Design review of an antibody Fv against an Iris pallida lectin

The starting design is an antibody Fv that sits across strands and adjoining loops of its target, the jacalin-related lectin 3-like protein of Iris pallida. All structures and changes in binding described here are computed, and none has been checked by experiment.

Target sequence: METSADTFIKLACVGGIDSGNVWDYFHSKIDQILIWYSSDVICCLQFLRRDLDCKTKLSPKYGGVGTSATNFEAILVGGSVLEISGSFYGNCIRTLRIVTSSGTYGPYGTAKALYTPFSFKTPIGIVGFHGFYRSDYLSAIGVYIDTGSGSKVKKESF

Starting design: VH: QVHLQQSGAELLRPGTSVKMSCKASGYTFAYYWMGWTKQRPGHGLEWIGDIYPGLDIINYNEKFKGKATLTADKSSSTAYMQFSSLTSEDSAIYYCARYDDEYDFAERIDYWGQGTSVTVSS VL: DIILTQDELSNPVTSGESVSISCRSSKSLVDDDEEGEFNWFLQRPGQSPQLLIYLELVRASGVSDRFSGSGSGTDFTLEISRVKAEDVGVYYCQQGKDTNITFGGGTKLEIK

Co-folded model of the target and the binder:
Amino acid sequence: METSADTFIKLACVGGIDSGNVWDYFHSKIDQILIWYSSDVICCLQFLRRDLDCKTKLSPKYGGVGTSATNFEAILVGGSVLEISGSFYGNCIRTLRIVTSSGTYGPYGTAKALYTPFSFKTPIGIVGFHGFYRSDYLSAIGVYIDTGSGSKVKKESF
Amino acid sequence: QVHLQQSGAELLRPGTSVKMSCKASGYTFAYYWMGWTKQRPGHGLEWIGDIYPGLDIINYNEKFKGKATLTADKSSSTAYMQFSSLTSEDSAIYYCARYDDEYDFAERIDYWGQGTSVTVSS
Amino acid sequence: DIILTQDELSNPVTSGESVSISCRSSKSLVDDDEEGEFNWFLQRPGQSPQLLIYLELVRASGVSDRFSGSGSGTDFTLEISRVKAEDVGVYYCQQGKDTNITFGGGTKLEIK
Repeated sequence: METSADTFIKLACVGGIDSGNVWDYFHSKIDQILIWYSSDVICCLQFLRRDLDCKTKLSPKYGGVGTSATNFEAILVGGSVLEISGSFYGNCIRTLRIVTSSGTYGPYGTAKALYTPFSFKTPIGIVGFHGFYRSDYLSAIGVYIDTGSGSKVKKESF
Repeated sequence: QVHLQQSGAELLRPGTSVKMSCKASGYTFAYYWMGWTKQRPGHGLEWIGDIYPGLDIINYNEKFKGKATLTADKSSSTAYMQFSSLTSEDSAIYYCARYDDEYDFAERIDYWGQGTSVTVSS
Repeated sequence: DIILTQDELSNPVTSGESVSISCRSSKSLVDDDEEGEFNWFLQRPGQSPQLLIYLELVRASGVSDRFSGSGSGTDFTLEISRVKAEDVGVYYCQQGKDTNITFGGGTKLEIK
């Protein structure tokens, strides 16, 4: 999404880049993050938002929730997502840890020495997500970050 | 493979209540929205509300707040809808439907039960 | 609420002909640079509704390529080519953009 203030930066994915279906979720008000996982992989992400004082809406499921997804967690954002971190190996996101305005969640999944760690961290906020998934796991994850201050390149109304 | 089996037809008197059921199979009940829709001749389809059993999140159409009560029993994979203070205008077919939220759109109302016929007679 | 208005078809349709079914929204279903959440259903006699088209133009799984959706914003059309007996039923448009999901009043397709 291109905004009129140029206040956001899309950071490149980590994990299994180009492995599976591409996904992109950019929304300024994410209320909850739903995570399915096993001891082996992060199986699926889904984002929940509320508009106005009305119907709760969900993103598509990014990944799958079949028999391999043995755990389900819902994370209350409560403001902003400040950090997404975890690990990947073999084209799969293996663990996730999420820091929001309301707290620290995870790590989900089971870390192993062979896994490559990653971290996306911002003092202002993560405002979107993107990546790749296959039918039964999350392959790659990246973020959109709010830059806040250095972004008035074009004259725009908000 | 996804299957929704709704409870049988109901013949009821005005002023009473009805609780109808929708039993799900072929998927993990807790992980998907279950919506409810009313169909009355001359009024087409009306969305009543939906429930996400895994989080106990319920949305109601404002028109049905106070009239409809949605619940779910995860242990039996069954969604319920209760209508109170029945009138002849509640005579309708009521459908449950599971949303499909994979791929490119999260609110496909794609898997429908067979419907429950409710008749309210004096 | 967003009100969806569907016109009636004036006459039964001859088998093999094409038909267009229209739906108008009281409010634009497109935010700035996003597509509207607009869908089409068919309810055949004695059956539950069946999703035909979602996101204005995407055919649901197993739906014949004789069905196509078009339009955006406030004006939407479902086109059915080479109409067959199995296409008889009531067609509903549906939106899910705002607070409540709403359906159009339905357009009945009959074959003479």

Numbering is sequential along each chain and follows no antibody scheme. Binder residues are marked heavy or light.

Heavy Tyr31 and Leu55 cover a hydrophobic patch of target Leu34, Trp36, Val65, Phe72 and Ala74, while heavy Trp33 and Tyr52 rest on target Leu58. Heavy Glu107, light Glu37 and heavy Asp101 form salt bridges with target Lys55, Lys57 and Lys61, respectively. Each design is made from and compared with the template, meaning the best design so far.

1. Phenylalanine in place of heavy Tyr31, isoleucine in place of heavy Tyr99 and asparagine in place of light Asp33 make predicted binding much weaker. Of the original residues, only heavy Tyr31 holds steady contacts, against target Trp36, Val65 and Phe72 and through its backbone to target Lys61. The new design cannot be placed reliably, and no single replacement can be blamed.

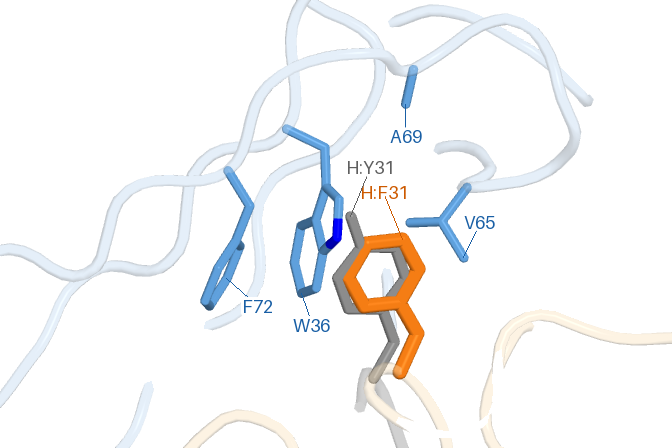
Phenylalanine in place of heavy Tyr31, with the old side chain gray, the new one orange, and target Trp36, Val65, Ala69 and Phe72 blue. The close-ups each come from a single predicted structure, whose polar contacts are dashed; only those that persist from model to model count as bonds in the text.

2. With tryptophan in place of heavy Glu107, arginine in place of light Asp33 and methionine in place of light Thr99, the predicted effect is strongly negative. The acid that pairs with target Lys55 is gone, and a more positive binder may suit this lysine-rich surface poorly. Without a dependable pose, that remains an inference.

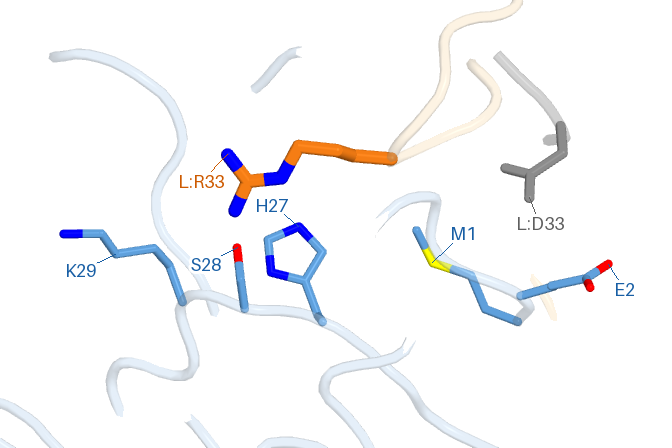
Arginine in place of light Asp33, laid onto the template's pose, near target Met1, Glu2, His27, Ser28 and Lys29.

3. Histidine in place of heavy Tyr103 is expected to hurt greatly. Either ring only grazes the target, near its Tyr133. Elsewhere, heavy Trp47 and Asn59 stop packing against target Lys55 and heavy Ala106 leaves target Ser59, while heavy Tyr52 gains target Leu34 and light Thr99 settles against target Lys55. These mixed shifts do not explain so large a penalty.

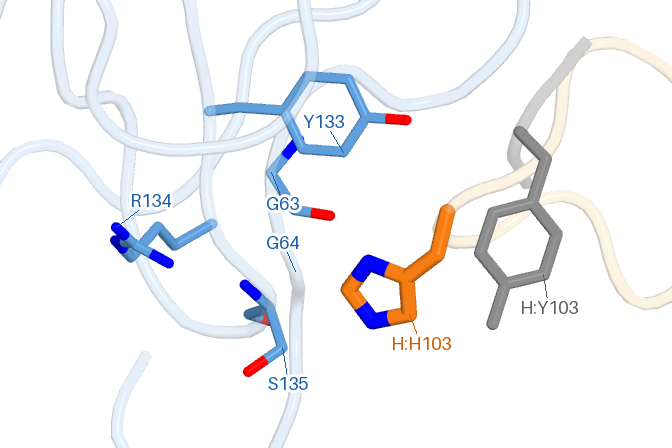
Histidine in place of heavy Tyr103, near target Gly63, Gly64, Tyr133, Arg134 and Ser135.

4. Leucine in place of heavy Trp33, isoleucine in place of heavy Leu55 and histidine in place of heavy Tyr103 give stronger predicted binding, and this design becomes the template. Heavy Leu33 keeps target Leu58 but gives up Thr56. Heavy Ile55 keeps target Leu34 and Phe72 and trades Ala74 for Leu48. Heavy Tyr52 now meets target Leu34 and hydrogen-bonds to Gln46, although target Lys55 loses heavy Trp47, heavy Glu107 and light Ile101. Since the histidine alone is unfavorable, the aliphatic replacements may compensate by seating the binder better on the hydrophobic patch, but neither is tested alone.

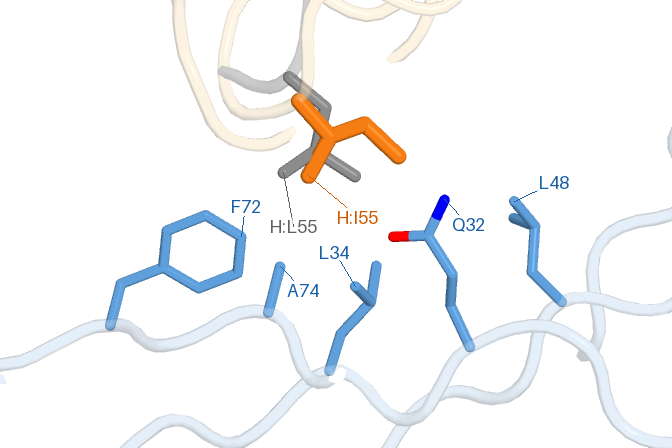
Isoleucine in place of heavy Leu55, with target Gln32, Leu34, Leu48, Phe72 and Ala74.

5. Alanine in place of heavy Pro53 leaves predicted binding about the same. Neither residue holds a contact with the target, and a new hydrogen bond from light Thr99 to target Asp51 brings no evident benefit. The loop appears to tolerate losing proline's rigidity, but the template is unchanged.

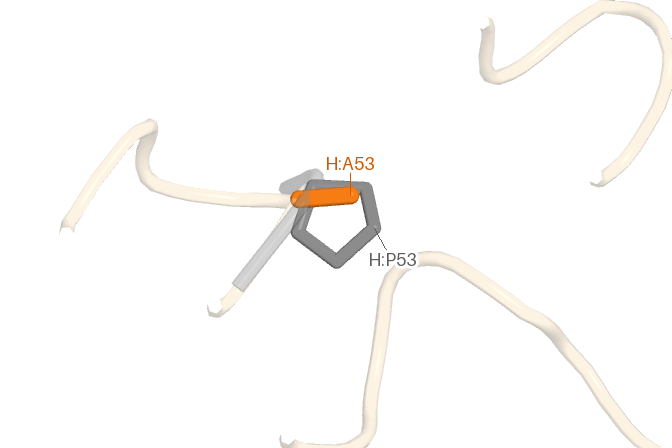
Alanine in place of heavy Pro53, with no target residue close enough to show.

6. Serine in place of heavy Asn59 has a positive predicted effect and is carried forward. In the template, the asparagine only brushes target Thr56, whereas serine hydrogen-bonds to that residue's backbone and lies against target Lys55. The lysine also regains heavy Trp47 and its salt bridge to heavy Glu107, and adds a salt bridge to heavy Asp50. The shorter side chain plausibly leaves room for the lysine to settle among these acids.

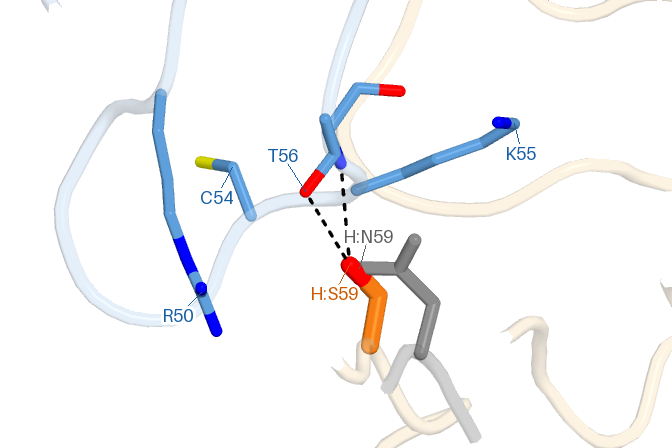
Serine in place of heavy Asn59, beside target Arg50, Cys54, Lys55 and Thr56.

7. With asparagine in place of heavy Ile55, predicted binding is weaker. Packing against target Leu34 and Phe72 gives way to a hydrogen bond with target Gln32, and heavy Ile57 picks up target Arg50. These gains probably cannot repay the loss of nonpolar cover on the patch.

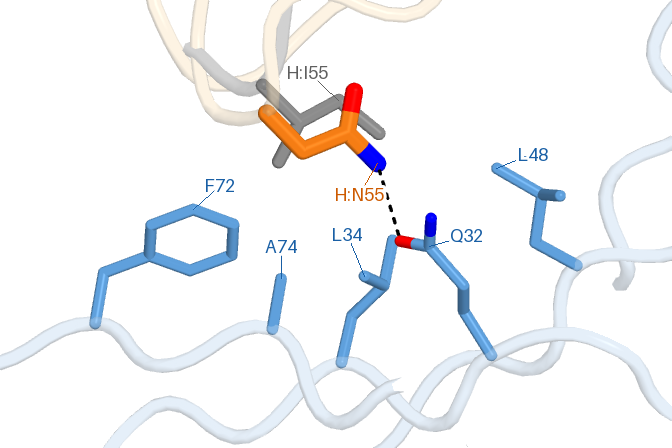
Asparagine in place of heavy Ile55, with target Gln32, Leu34, Leu48, Phe72 and Ala74.

8. Glutamate in place of heavy Tyr52, tyrosine in place of heavy Ile57 and lysine in place of heavy Ser59 are expected to hurt severely. The binder adopts a different pose. Heavy Glu52 keeps none of the tyrosine's contacts with target Leu34, Gln46 and Leu58, and heavy Tyr57 lies on target Lys55 instead of Thr56. Heavy Lys59 lacks serine's hydrogen bond and only skims target Lys55. Lost packing and repulsion between the lysines could both contribute, but their shares cannot be separated.

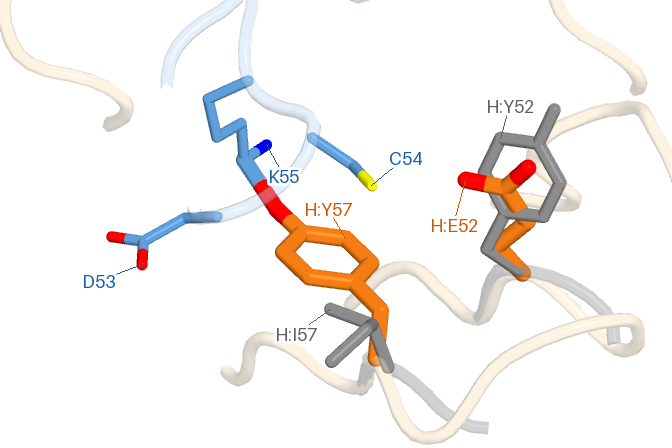
Glutamate in place of heavy Tyr52 and tyrosine in place of heavy Ile57, with the template laid onto this design's pose, near target Asp53, Cys54 and Lys55.

9. For tryptophan in place of both heavy Ile58 and heavy Glu107, with glutamine in place of light Gly96, the predicted effect is negative. Heavy position 58 has no steady contact either way. Heavy Trp107 rests on target Leu58 and keeps a hydrogen bond to its backbone, but cannot form glutamate's salt bridges with target Lys55 and Lys57. Light Gln96 loses glycine's backbone hydrogen bond to target Lys57. The heavy Asp50 salt bridge and some nearby packing also go. Stripping partners from the lysines is a likely cause, though no replacement is isolated.

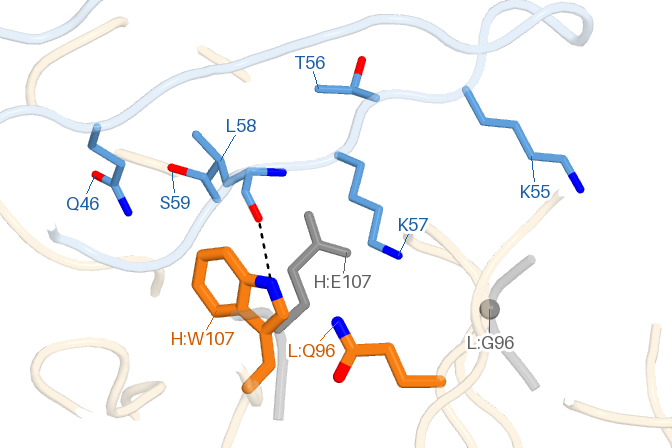
Tryptophan in place of heavy Glu107 and glutamine in place of light Gly96, with target Gln46 and Lys55 through Ser59.

10. Alanine in place of heavy Ile55 is predicted to be roughly neutral, and the template keeps isoleucine. Alanine still touches target Leu34 but falls short of Phe72. Heavy Ile57 gains target Gln32, and heavy Tyr32 loses target Val65. Set beside the asparagine result, this suggests that nonpolar character matters more here than size.

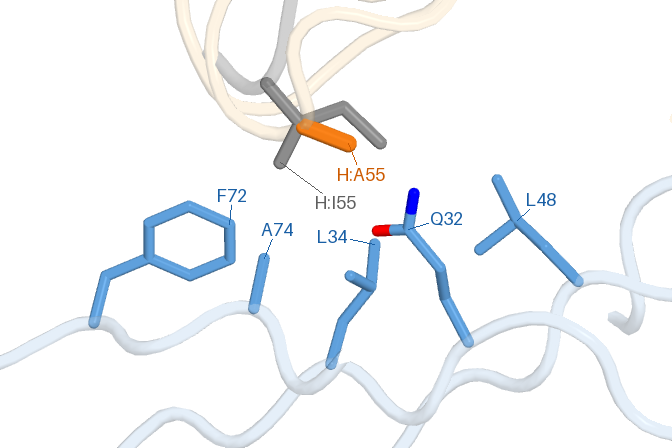
Alanine in place of heavy Ile55, with target Gln32, Leu34, Leu48, Phe72 and Ala74.

11. Leucine in place of heavy Gly54 makes little difference to predicted binding and is not kept. Glycine scarcely reaches target Phe72, while leucine lies against both it and target Trp36. However, heavy Tyr31 loses target Phe72 and heavy Tyr32 loses target Val65, so the new packing seems merely to substitute for the old.

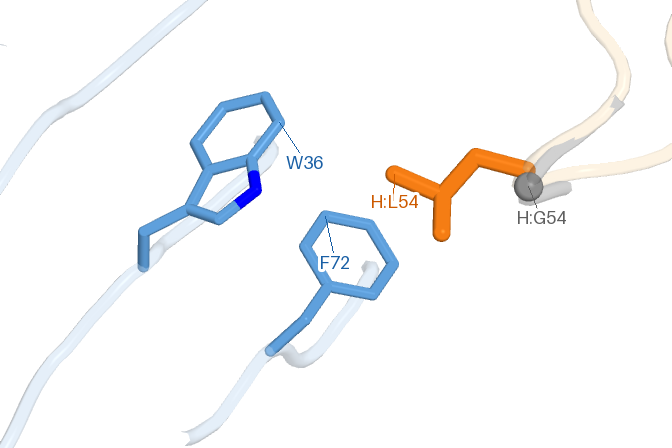
Leucine in place of heavy Gly54, beside target Trp36 and Phe72.

12. Tyrosine in place of heavy Gly54 weakens predicted binding. The ring packs against target Phe72 and nothing is lost elsewhere, so the contacts do not explain the result. Since leucine is tolerated, the rigid, hydroxyl-bearing ring may simply be harder to accommodate.

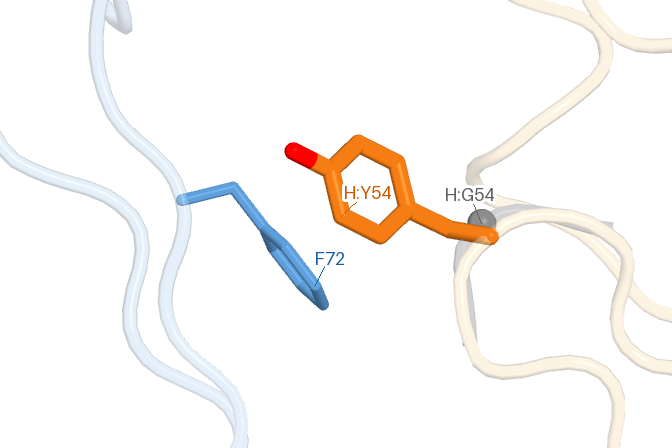
Tyrosine in place of heavy Gly54, beside target Phe72.

13. Tyrosine in place of heavy Ala106 is expected neither to help nor to hurt appreciably, and alanine stays. Alanine fits against target Leu58, Ser59 and Pro60, whereas tyrosine makes only glancing contact with the proline. Heavy Ile57 gains target Arg50, which may offset that loss.

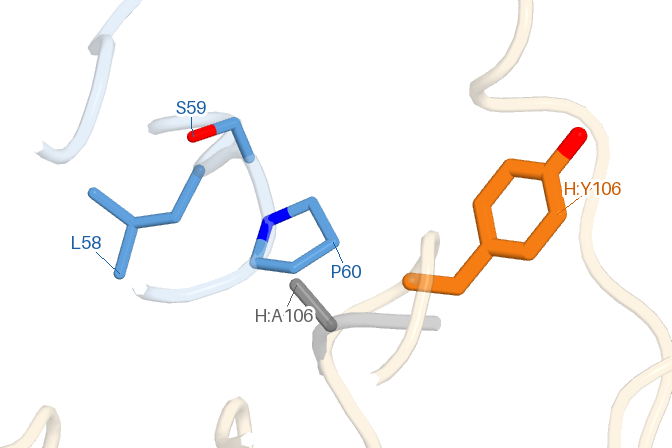
Tyrosine in place of heavy Ala106, near target Leu58, Ser59 and Pro60.

14. With valine in place of heavy Ile57, predicted binding is essentially unchanged, and the template stands. Both branched side chains rest on target Thr56, so isoleucine's extra carbon appears to add little.

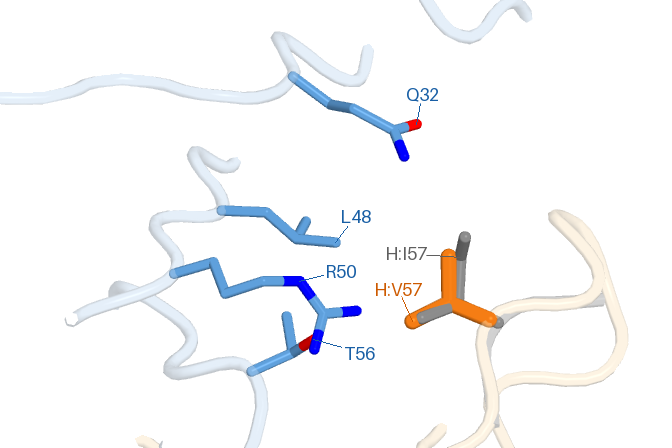
Valine in place of heavy Ile57, with target Gln32, Leu48, Arg50 and Thr56.

15. Glutamine in place of heavy Tyr31 has a negative predicted effect. It preserves the contacts with target Trp36 and Val65 and the backbone hydrogen bond to target Lys61, but misses target Phe72. Heavy Tyr32 also slips off target Val65. An aromatic ring probably covers this patch better than a polar amide and, unlike in design 11, no added side chain makes up the loss.

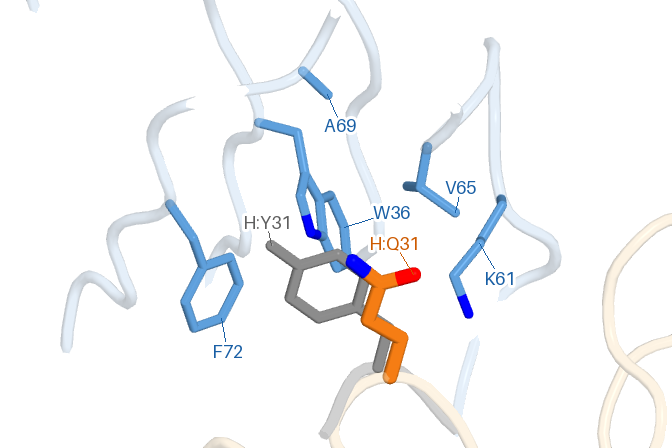
Glutamine in place of heavy Tyr31, with target Trp36, Lys61, Val65, Ala69 and Phe72.

The best design overall is design 6, whose predicted binding is much stronger than that of the start and whose interface is modelled with confidence. It carries leucine in place of heavy Trp33, isoleucine in place of heavy Leu55, serine in place of heavy Asn59 and histidine in place of heavy Tyr103.

Final design: VH: QVHLQQSGAELLRPGTSVKMSCKASGYTFAYYLMGWTKQRPGHGLEWIGDIYPGIDIISYNEKFKGKATLTADKSSSTAYMQFSSLTSEDSAIYYCARYDDEHDFAERIDYWGQGTSVTVSS VL: DIILTQDELSNPVTSGESVSISCRSSKSLVDDDEEGEFNWFLQRPGQSPQLLIYLELVRASGVSDRFSGSGSGTDFTLEISRVKAEDVGVYYCQQGKDTNITFGGGTKLEIK

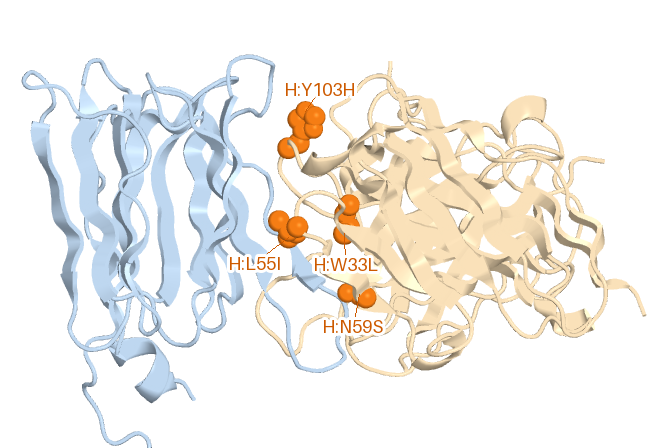
The whole final complex, with the target pale blue, the binder pale orange and side chains that differ from the start as orange spheres.

The predictions favor a binder that covers the target's hydrophobic patch while pairing its lysines. On the hydrophobic side, that means tyrosine at heavy 31 and a nonpolar residue at heavy 55, where alanine does about as well as isoleucine. Heavy Leu33 and Tyr52 cover target Leu58, and the tyrosine also bonds to target Gln46, although neither is tested alone.

On the charged side, the best model sets heavy Asp50 and Glu107 against target Lys55, heavy Glu107 and light Glu37 against target Lys57, and heavy Asp101 against target Lys61. The backbone of light Gly96 also holds target Lys57. The clearest single gain comes from a small hydrogen-bonding residue, serine, at heavy 59.

The predictions disfavor polar amides at heavy 31 and 55, tyrosine at heavy 54, and combinations that remove the lysines' partners or bring positive charge near them. Histidine at heavy 103 calls for caution, since it is expected to hurt greatly when added alone to the start. Extra bulk at heavy 54 or 106 offers no predicted advantage over the small residues already there.